# Reading a nanobody interface on ribosomal protein uL22

The target is uL22, a protein of the bacterial large ribosomal subunit.

Target sequence: MAEVIAKSKYIRISPQKAQEIVLLLRGKTPQEALQVLKNVYKRPARHVAKTIASALANVRSRKLEESNFRFKTLVVEQGPMLKRSRAASMGRAVSVLHRTSHIKVILTDEWDKK

Starting nanobody: QVQLQESGGGLVQAGGSLRLSCTASGRTSSTYWMGWFRQAPGKDREFVAAIFWRLGYPDNAGSVKGRFTISRDNAKNTVYLQMNSLKPEDTAVYYCAANVLGGGTKEDDFDYWGQGTQVTVSS

This is the structural model for those sequences.
């Protein structure tokens, strides 16, 4: 019995857009999810893929077989808004708020194979 | 509740083409996957193709990859299945299906079904 965890926090992506990526991946193994994400040309897909890859790297570092692991948790949580200044016309700056997201991946080798 | 209406089935010679349409009505904004299954006589219903509605991401069964293309028209709440290079093995009743609770593209993941349209491919 083993679980591995990977998290990506304070990612400057919309939680709603990241949630669409998570929903696309339901029912897939971690390896299948990575293959799907290679063909999804959206910024949130890159961050979700990186977090999944990190979880699989944790499986490898524990010398466990990656093909035996399935998603226990694949979720996106809303993070805080971050303020940024952006140049505007005529030398002015404006304040811009960016949404952030946290991505959490837990993989387990104890899953129902039915 | 979602209602699904198929059209476009028929008789075609091997090597020919058909285009199936499925229009959704009702509470369509909650749809995740929409697509097609088929059932040949004496066989289990099998997945053909589906599209993830919000992202337009297609998923095709290996047996039809390269020959069938799924697409959508968001304004009409309609998915299309373009079937090219048809073979007698493609003869089946084709069912439109949609899910609103999430999940993948397995038969049990789909909540709503059309009545089916017959596709017959003669040799």
């Amino acid at each position: 019995m083993a679980e591995v965890i990977a998290k990506s926090k304070y990612i400057r992506i919309s939680p709603q857009k990241a949630q669409e990526i998570v929903l696309l991946l339901r029912g897939k193994t971690p390896q299948e999810a990575l293959q799907v994400l290679k063909n999804v040309y959206k910024r949130p897909a890159r961050h979700v893929a990186k977090t999944i890859a990190s979880a699989l790297a944790n499986v490898r570092s524990r010398k466990l077989e990656e093909s035996n692991f399935r998603f226990k948790t694949l979720v996106v949580e809303q993070g805080p808004m971050l303020k940024r200044s952006r140049a505007a016309s005529m030398g002015r700056a404006v304040s811009v708020l960016h949404r952030t997201s946290h991505i959490k991946v837990i993989l387990t080798d104890e899953w129902d194979k039915k | 509740q979602v209602q699904l209406q198929e059209s476009g089935g028929g008789l075609v010679q091997a090597g020919g083409s058909l285009r199936l349409s499925c229009t959704a009505s009702g509470r369509t904004s909650s749809t995740y996957w929409m697509g097609w299954f088929r059932q040949a006589p004496g066989k289990d219903r099998e997945f053909v193709a589906a599209i993830f509605w919000r992202l337009g991401y297609p998923d095709n069964a290996g047996s039809v990859k390269g020959r069938f293309t799924i697409s959508r028209d968001n304004a009409k709440n309609t998915v299309y299945l373009q079937m090219n290079s048809l073979k007698p093995e493609d003869t089946a009743v084709y069912y439109c299906a949609a899910n609103v609770l999430g999940g993948g593209t397995k038969e049990d993941d789909f909540d709503y079904w059309g009545q089916g349209t017959q596709v017959t491919v003669s040799s």

Numbering runs sequentially along each chain, without an antibody scheme. The site is largely helical, with the target's acidic Glu20 beside its hydrophobic Leu23, Leu24, Val36 and Val40. The nanobody initially meets it through two of its three binding loops, CDR1 and CDR2.

All structures and binding outcomes here are computed, and none has been checked by experiment. Each nanobody mutant is compared with its parent, the best design so far.

## CDR1 and CDR3

Tyr32 in CDR1 rests on target Leu23. In CDR3, Val100 has no steady contact, while Leu101 and Gly104 graze target Arg26. Imagine changing Tyr32 to Lys, Val100 to Thr, Leu101 to Gly and Gly104 to Gln. How would affinity compare?

Prediction: Higher, and this mutant becomes the parent. Lys32 keeps the Leu23 contact and adds a salt bridge to target Glu20. Hydrogen bonds join the Gly101 backbone to target Arg26, Gln104 to the backbone of target Gly27, and the binder's Gly103 backbone to that of target Leu23. Binder Leu55 also reaches target Ile21. CDR3 plausibly settles closer, though no single mutation can take the credit.

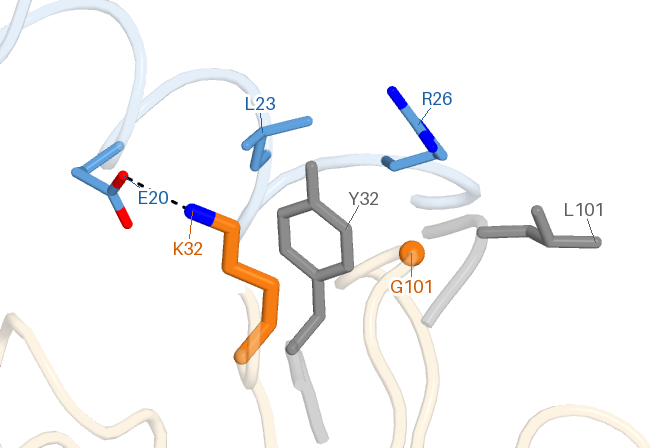
Tyr32 to Lys and Leu101 to Gly, with old side chains gray, new ones orange, and target Glu20, Leu23 and Arg26 blue. Each close-up shows one of several predicted models, with close polar atoms joined by dashes; only those that persist from model to model count as bonds in the text.

## CDR2 and the hydrophobic patch

In CDR2, Phe52 lies against target Leu23 and Leu24, and Leu55 against target Glu20, Ile21 and Leu24. Would Phe52 to Tyr with Leu55 to Ile raise or lower binding?

Prediction: Lower it sharply, with no reliable bound arrangement. An added hydroxyl or a shifted branch point may be enough to disturb close packing.

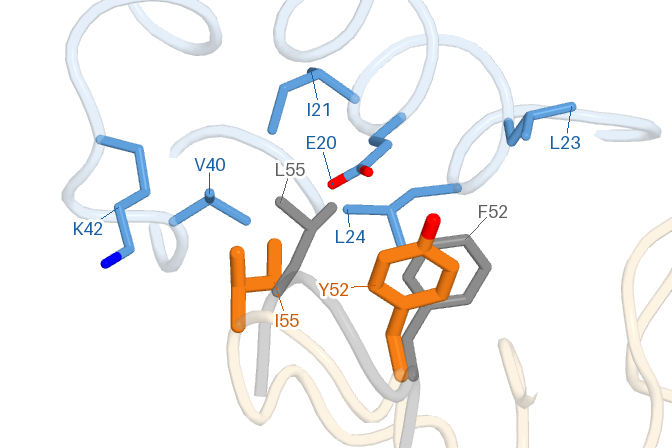
Phe52 to Tyr and Leu55 to Ile, near target Glu20, Ile21, Leu23 and Leu24.

Tyr57 covers target Val36 and Val40 and shares target Leu24 with Leu55. If Leu55 to Ile and Tyr57 to Trp were the only differences, would binding remain the same?

Prediction: No, it would fall steeply, and the binder's placement becomes uncertain. Isoleucine is again a suspect, but the larger indole ring could also crowd the patch.

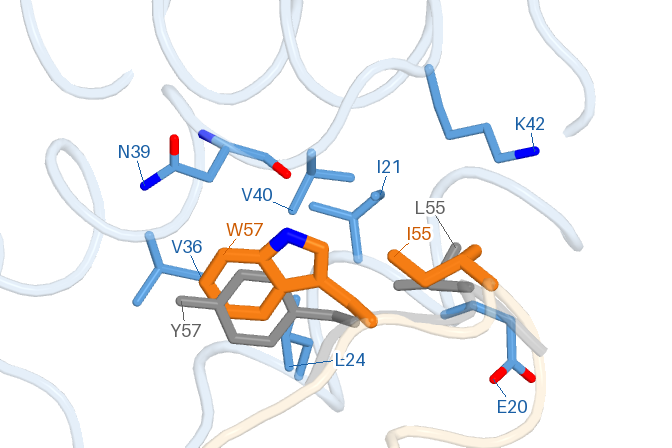
Leu55 to Ile and Tyr57 to Trp, overlaid on the parent's pose near target Ile21, Leu24 and Val40.

Phe52 contacts both target leucines, while Gly102 in CDR3 only brushes target Leu23. Would a mutant with Phe52 to Leu and Gly102 to Ala outcompete the parent?

Prediction: No, it would plausibly lose by far. No convincing complex emerges. Leucine may not replace the ring's broad surface, or alanine may restrict the CDR3 turn.

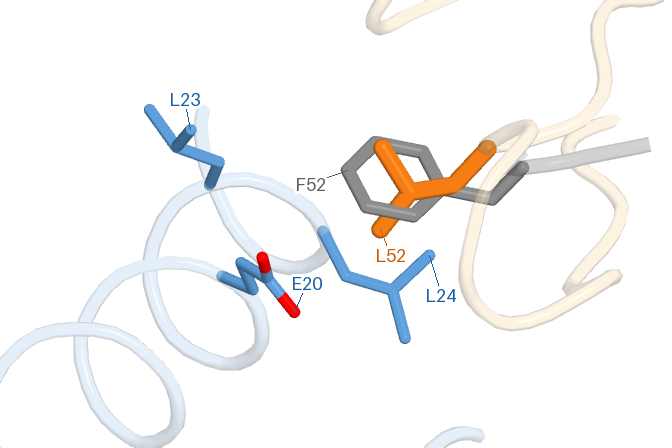
Phe52 to Leu, beside target Glu20, Leu23 and Leu24.

Leu55 and Tyr57 together span target Ile21, Leu24 and the two valines. Imagine changing Leu55 to Val and Tyr57 to Asp. How would affinity compare?

Prediction: Much lower, without a dependable pose. Both side chains shrink, and aspartate brings a charge that is probably costly to bury on this nonpolar surface.

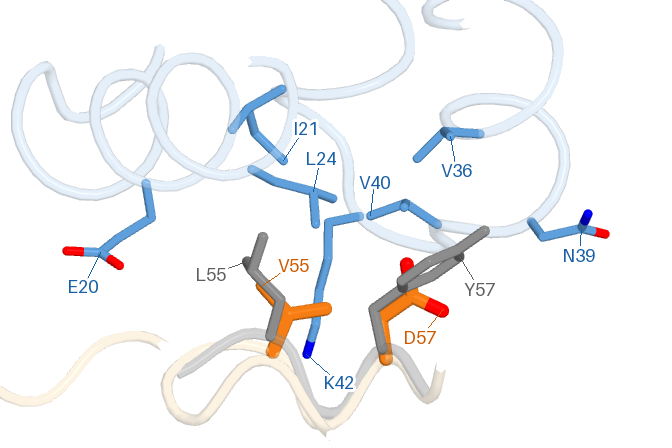
Leu55 to Val and Tyr57 to Asp, overlaid on the parent's pose near target Ile21, Leu24, Val36 and Val40.

## Around the target's Arg26 loop

The Gly101 backbone hydrogen-bonds to target Arg26, while Tyr57 sits on the hydrophobic patch. Would Tyr57 to Phe with Gly101 to Ser raise or lower binding?

Prediction: Neither, most likely, so the parent stays. Phe57 keeps the tyrosine's contacts and also touches target Asn39, and Ser101 preserves the backbone bond. This suggests that the tyrosine hydroxyl is dispensable and that position 101 accepts a small side chain.

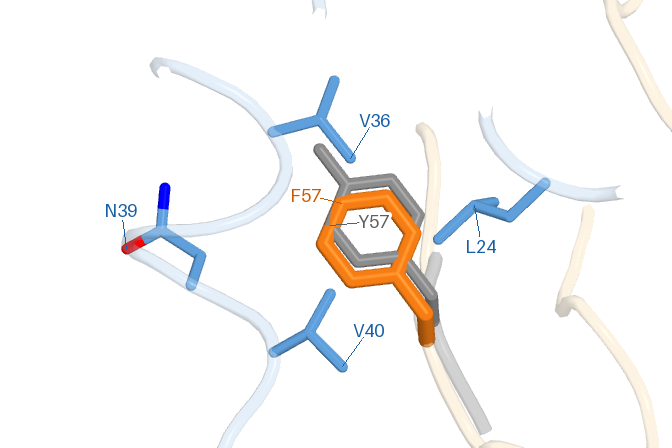
Tyr57 to Phe, with target Leu24, Val36, Asn39 and Val40.

Gly101 and Gln104 hydrogen-bond to target Arg26 and Gly27, respectively. With Gly101 to Leu and Gln104 to Ile, would binding remain the same?

Prediction: No, it would drop greatly, leaving no trustworthy pose. Isoleucine's side chain cannot hydrogen-bond as glutamine's does, and restoring leucine may hold the loop away from the target.

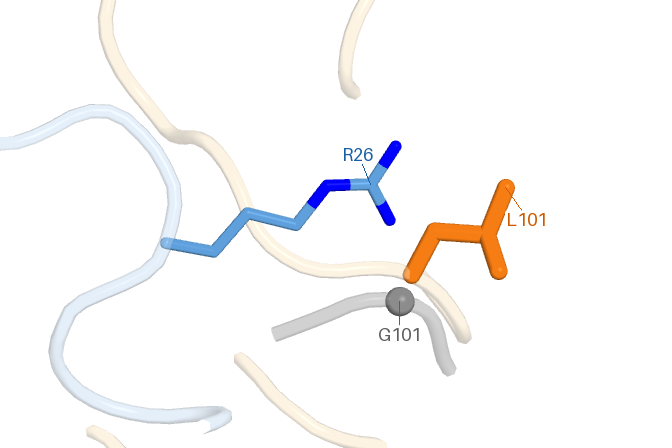
Gly101 to Leu, beside target Arg26.

Leu55 nestles against target Glu20, Ile21 and Leu24, and Gly103 bonds backbone to backbone with target Leu23. Would Leu55 to Asp with Gly103 to Arg outcompete the parent?

Prediction: No, it would likely fall far behind, with no clear docking position. Aspartate could be repelled by Glu20, and arginine may not fit where the backbones meet.

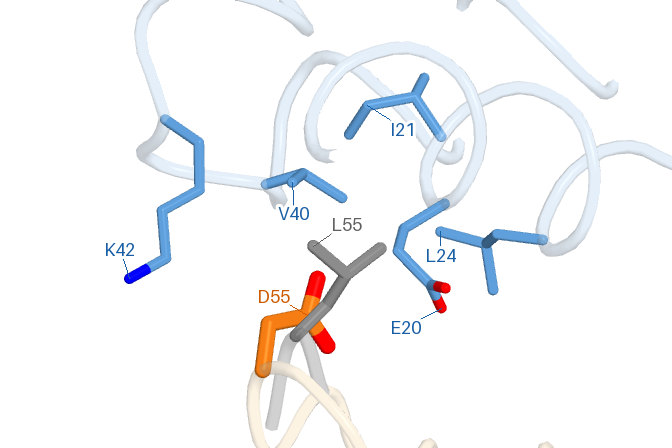
Leu55 to Asp, overlaid on the parent's pose near target Glu20, Ile21 and Leu24.

## Around the target's Glu20

Lys32 forms a salt bridge with target Glu20 and leans on target Leu23, while Pro58 in CDR2 has no lasting contact. Imagine changing Lys32 to Ser and Pro58 to Thr. How would affinity compare?

Prediction: Higher, and both mutations carry forward. Ser32 loses the salt bridge and only skims Leu23, and Thr58 makes no steady contact, so these contacts do not explain the gain. Replacing proline might let CDR2 settle more comfortably.

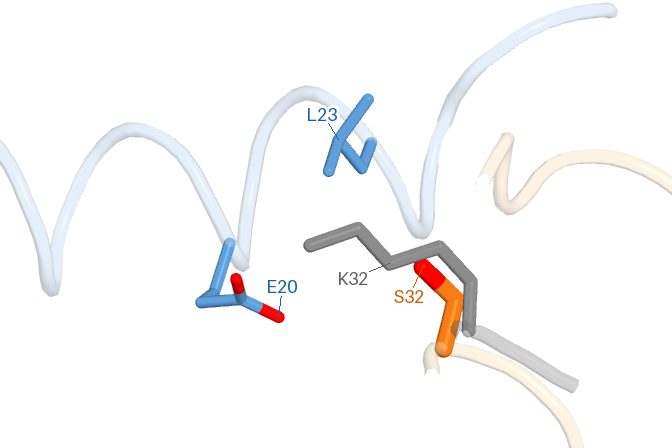
Lys32 to Ser, with target Glu20 and Leu23.

In this new parent, Leu55 still meets target Glu20, Ile21 and Leu24, and Thr58 has no stable partner. Would Leu55 to Phe with Thr58 to Pro raise or lower binding?

Prediction: Lower it substantially. Phe55 keeps Glu20 and Ile21 but trades Leu24 for target Val40 and Lys42, while binder Tyr57 loses Val40. The ring may displace its neighbor, although proline, still without a steady contact, could also alter the loop.

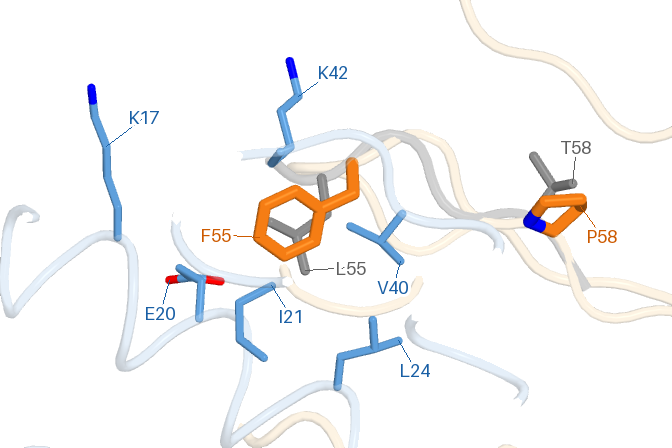
Leu55 to Phe and Thr58 to Pro, near target Glu20, Ile21, Leu24, Val40 and Lys42.

Arg54 in CDR2 rests against target Glu20, and Tyr57 now covers target Leu24, Val36, Asn39 and Val40. With Arg54 to Ala and Tyr57 to Gly, would binding remain the same?

Prediction: No, it would decrease severely, and no credible complex forms. Trimming both side chains probably removes too much contact surface.

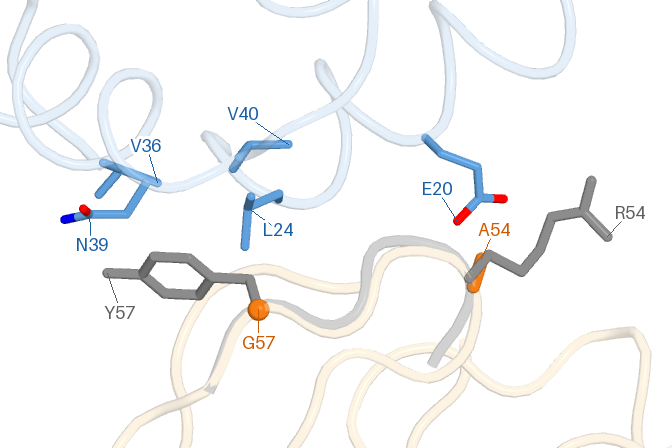
Arg54 to Ala and Tyr57 to Gly, overlaid on the parent's pose near target Glu20, Leu24, Val36 and Val40.

Arg54 and Leu55 both touch target Glu20, with Leu55 extending to Ile21 and Leu24. Would Arg54 to Tyr with Leu55 to Phe outcompete the parent?

Prediction: No, it would plausibly lose heavily, its placement unresolved. Adjacent rings may crowd the helix, and tyrosine gives up a positive charge near the glutamate.

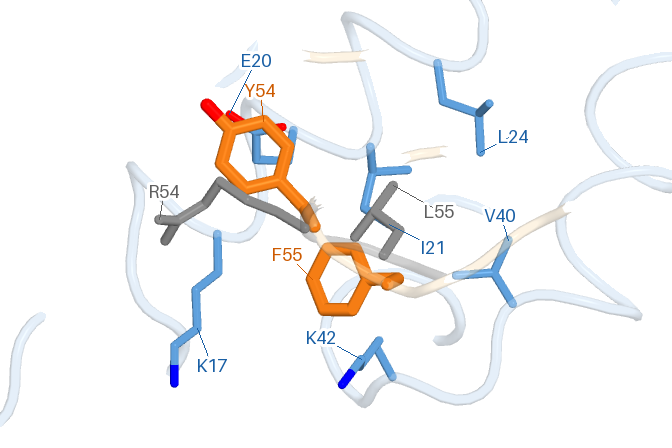
Arg54 to Tyr and Leu55 to Phe, overlaid on the parent's pose near target Lys17, Glu20, Ile21 and Leu24.

## Along the helix from Glu20 to Leu24

Leu55 sits against this target helix, and Gly103 bonds to its backbone at Leu23. Imagine changing Leu55 to Trp and Gly103 to Trp. How would affinity compare?

Prediction: Far lower, with no well-defined pose. One or both positions probably lack room for tryptophan.

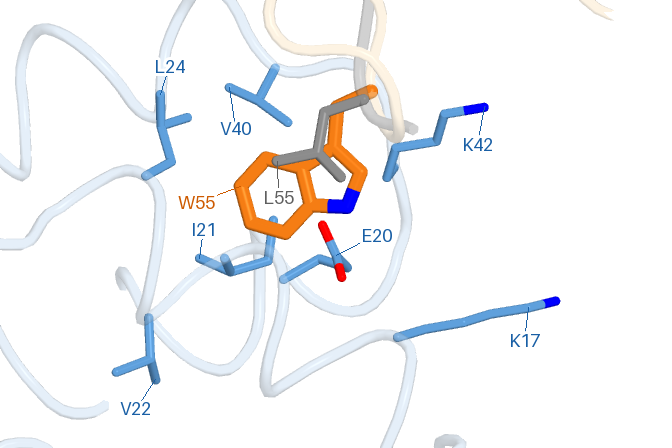
Leu55 to Trp, overlaid on the parent's pose near target Glu20, Ile21, Val22 and Leu24.

Tyr57 stretches from target Leu24 to Val40, and Gly102 lightly touches target Leu23. Would Tyr57 to Asn with Gly102 to Asp raise or lower binding?

Prediction: Lower it greatly, with no reliable fit. A small amide is likely a poor substitute for a ring on hydrophobic residues, and aspartate may also disturb CDR3.

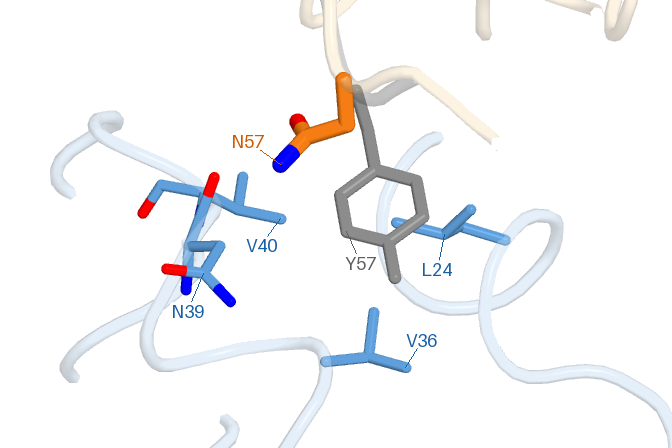
Tyr57 to Asn, overlaid on the parent's pose near target Leu24, Val36, Asn39 and Val40.

Ser32 grazes target Leu23, and the Gly101 backbone bonds to target Arg26. With Ser32 to Asn and Gly101 to Glu, would binding remain the same?

Prediction: No, it would decrease sharply. Asn32 packs against Leu23, but Glu101 scarcely reaches Arg26, and binder Gly103 loses its bond to Leu23. An opposite charge near the arginine apparently cannot make up for the lost backbone hydrogen bonds.

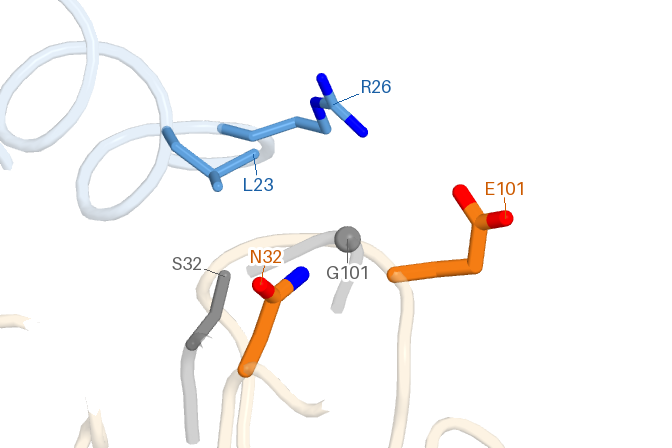
Ser32 to Asn and Gly101 to Glu, with target Leu23 and Arg26.

Phe52 lies on target Leu23 and Leu24, while Thr105 in CDR3 has no steady contact. Would Phe52 to Tyr with Thr105 to Ile outcompete the parent?

Prediction: No, it would likely lose by a wide margin. Tyr52 touches and hydrogen-bonds to target Glu20 and keeps Leu24, but leaves Leu23. Ile105 finds no partner. Both mutants containing Tyr52 fare poorly, which suggests, without isolating it, that the hydroxyl costs more in packing than it returns.

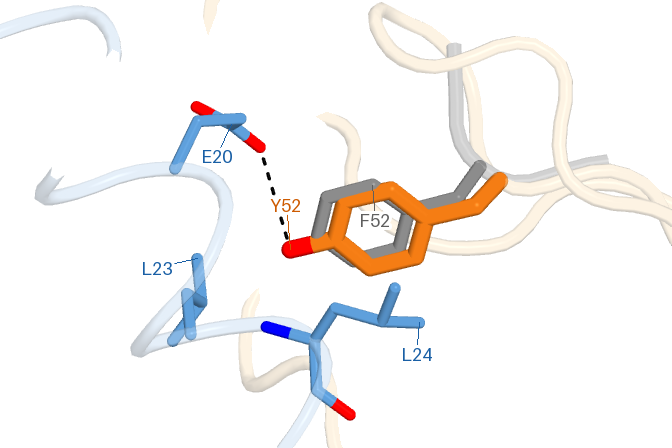
Phe52 to Tyr, with target Glu20, Leu23 and Leu24.

Arg54 touches target Glu20 without a salt bridge in this parent, and Thr58 has no regular contact. Imagine changing Arg54 to Lys and Thr58 to Ile. How would affinity compare?

Prediction: Higher, and both mutations are kept. Lys54 packs against Glu20 and forms a salt bridge with it, perhaps because the shorter side chain places its charge better. Ile58 makes no steady contact but could contribute through loop shape.

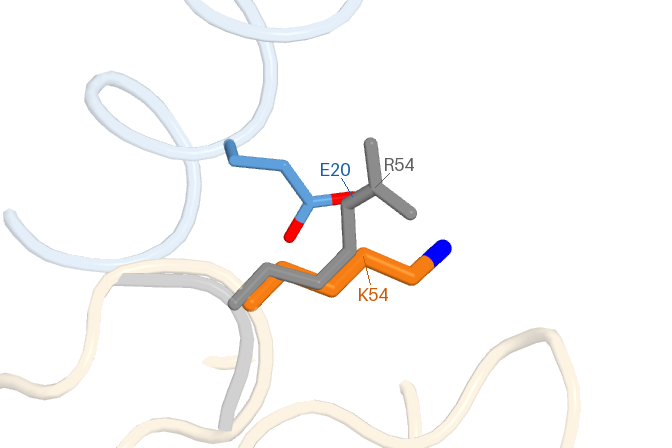
Arg54 to Lys, beside target Glu20.

## The whole interface

That last mutant is the best design overall, with a confidently modeled interface and far better predicted binding than the start. It carries Tyr32 to Ser, Arg54 to Lys, Pro58 to Ile, Val100 to Thr, Leu101 to Gly and Gly104 to Gln.

Final nanobody: QVQLQESGGGLVQAGGSLRLSCTASGRTSSTSWMGWFRQAPGKDREFVAAIFWKLGYIDNAGSVKGRFTISRDNAKNTVYLQMNSLKPEDTAVYYCAANTGGGQTKEDDFDYWGQGTQVTVSS

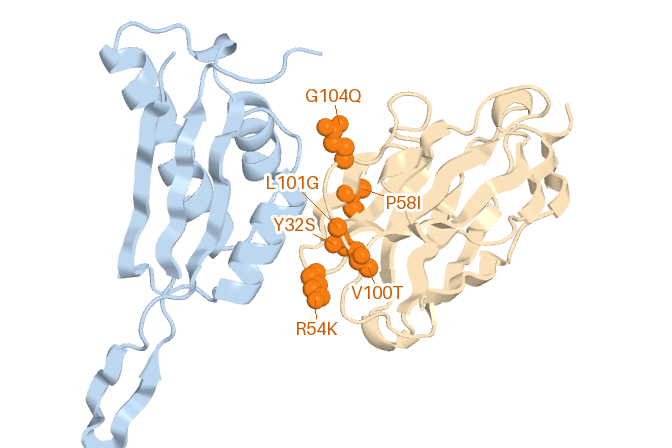
The final complex, with the target pale blue, the binder pale orange and side chains that differ from the start as orange spheres.

The predictions favor a hydrophobic cluster around target Leu24, built from binder Trp33, Phe52, Leu55 and Tyr57. Trp33 is never varied. Position 52 appears to suit phenylalanine, and position 57 either tyrosine or phenylalanine. Every mutant replacing Leu55 is predicted to bind far worse, although each carries a second mutation.

Around that cluster, the predictions favor Lys54 opposite target Glu20 and a CDR3 that approaches closely enough to hydrogen-bond. That means glycine or serine at 101 for target Arg26, glycines at 102 and 103 beside target Leu23, and glutamine at 104 for target Gly27. Binder position 32 need not form a salt bridge, and position 58 may matter indirectly.

The changes to avoid, on these predictions, are charged or small polar residues in the hydrophobic cluster, a hydroxyl on the ring at 52, a different size or branching at 55, and bulk in the CDR3 glycine stretch.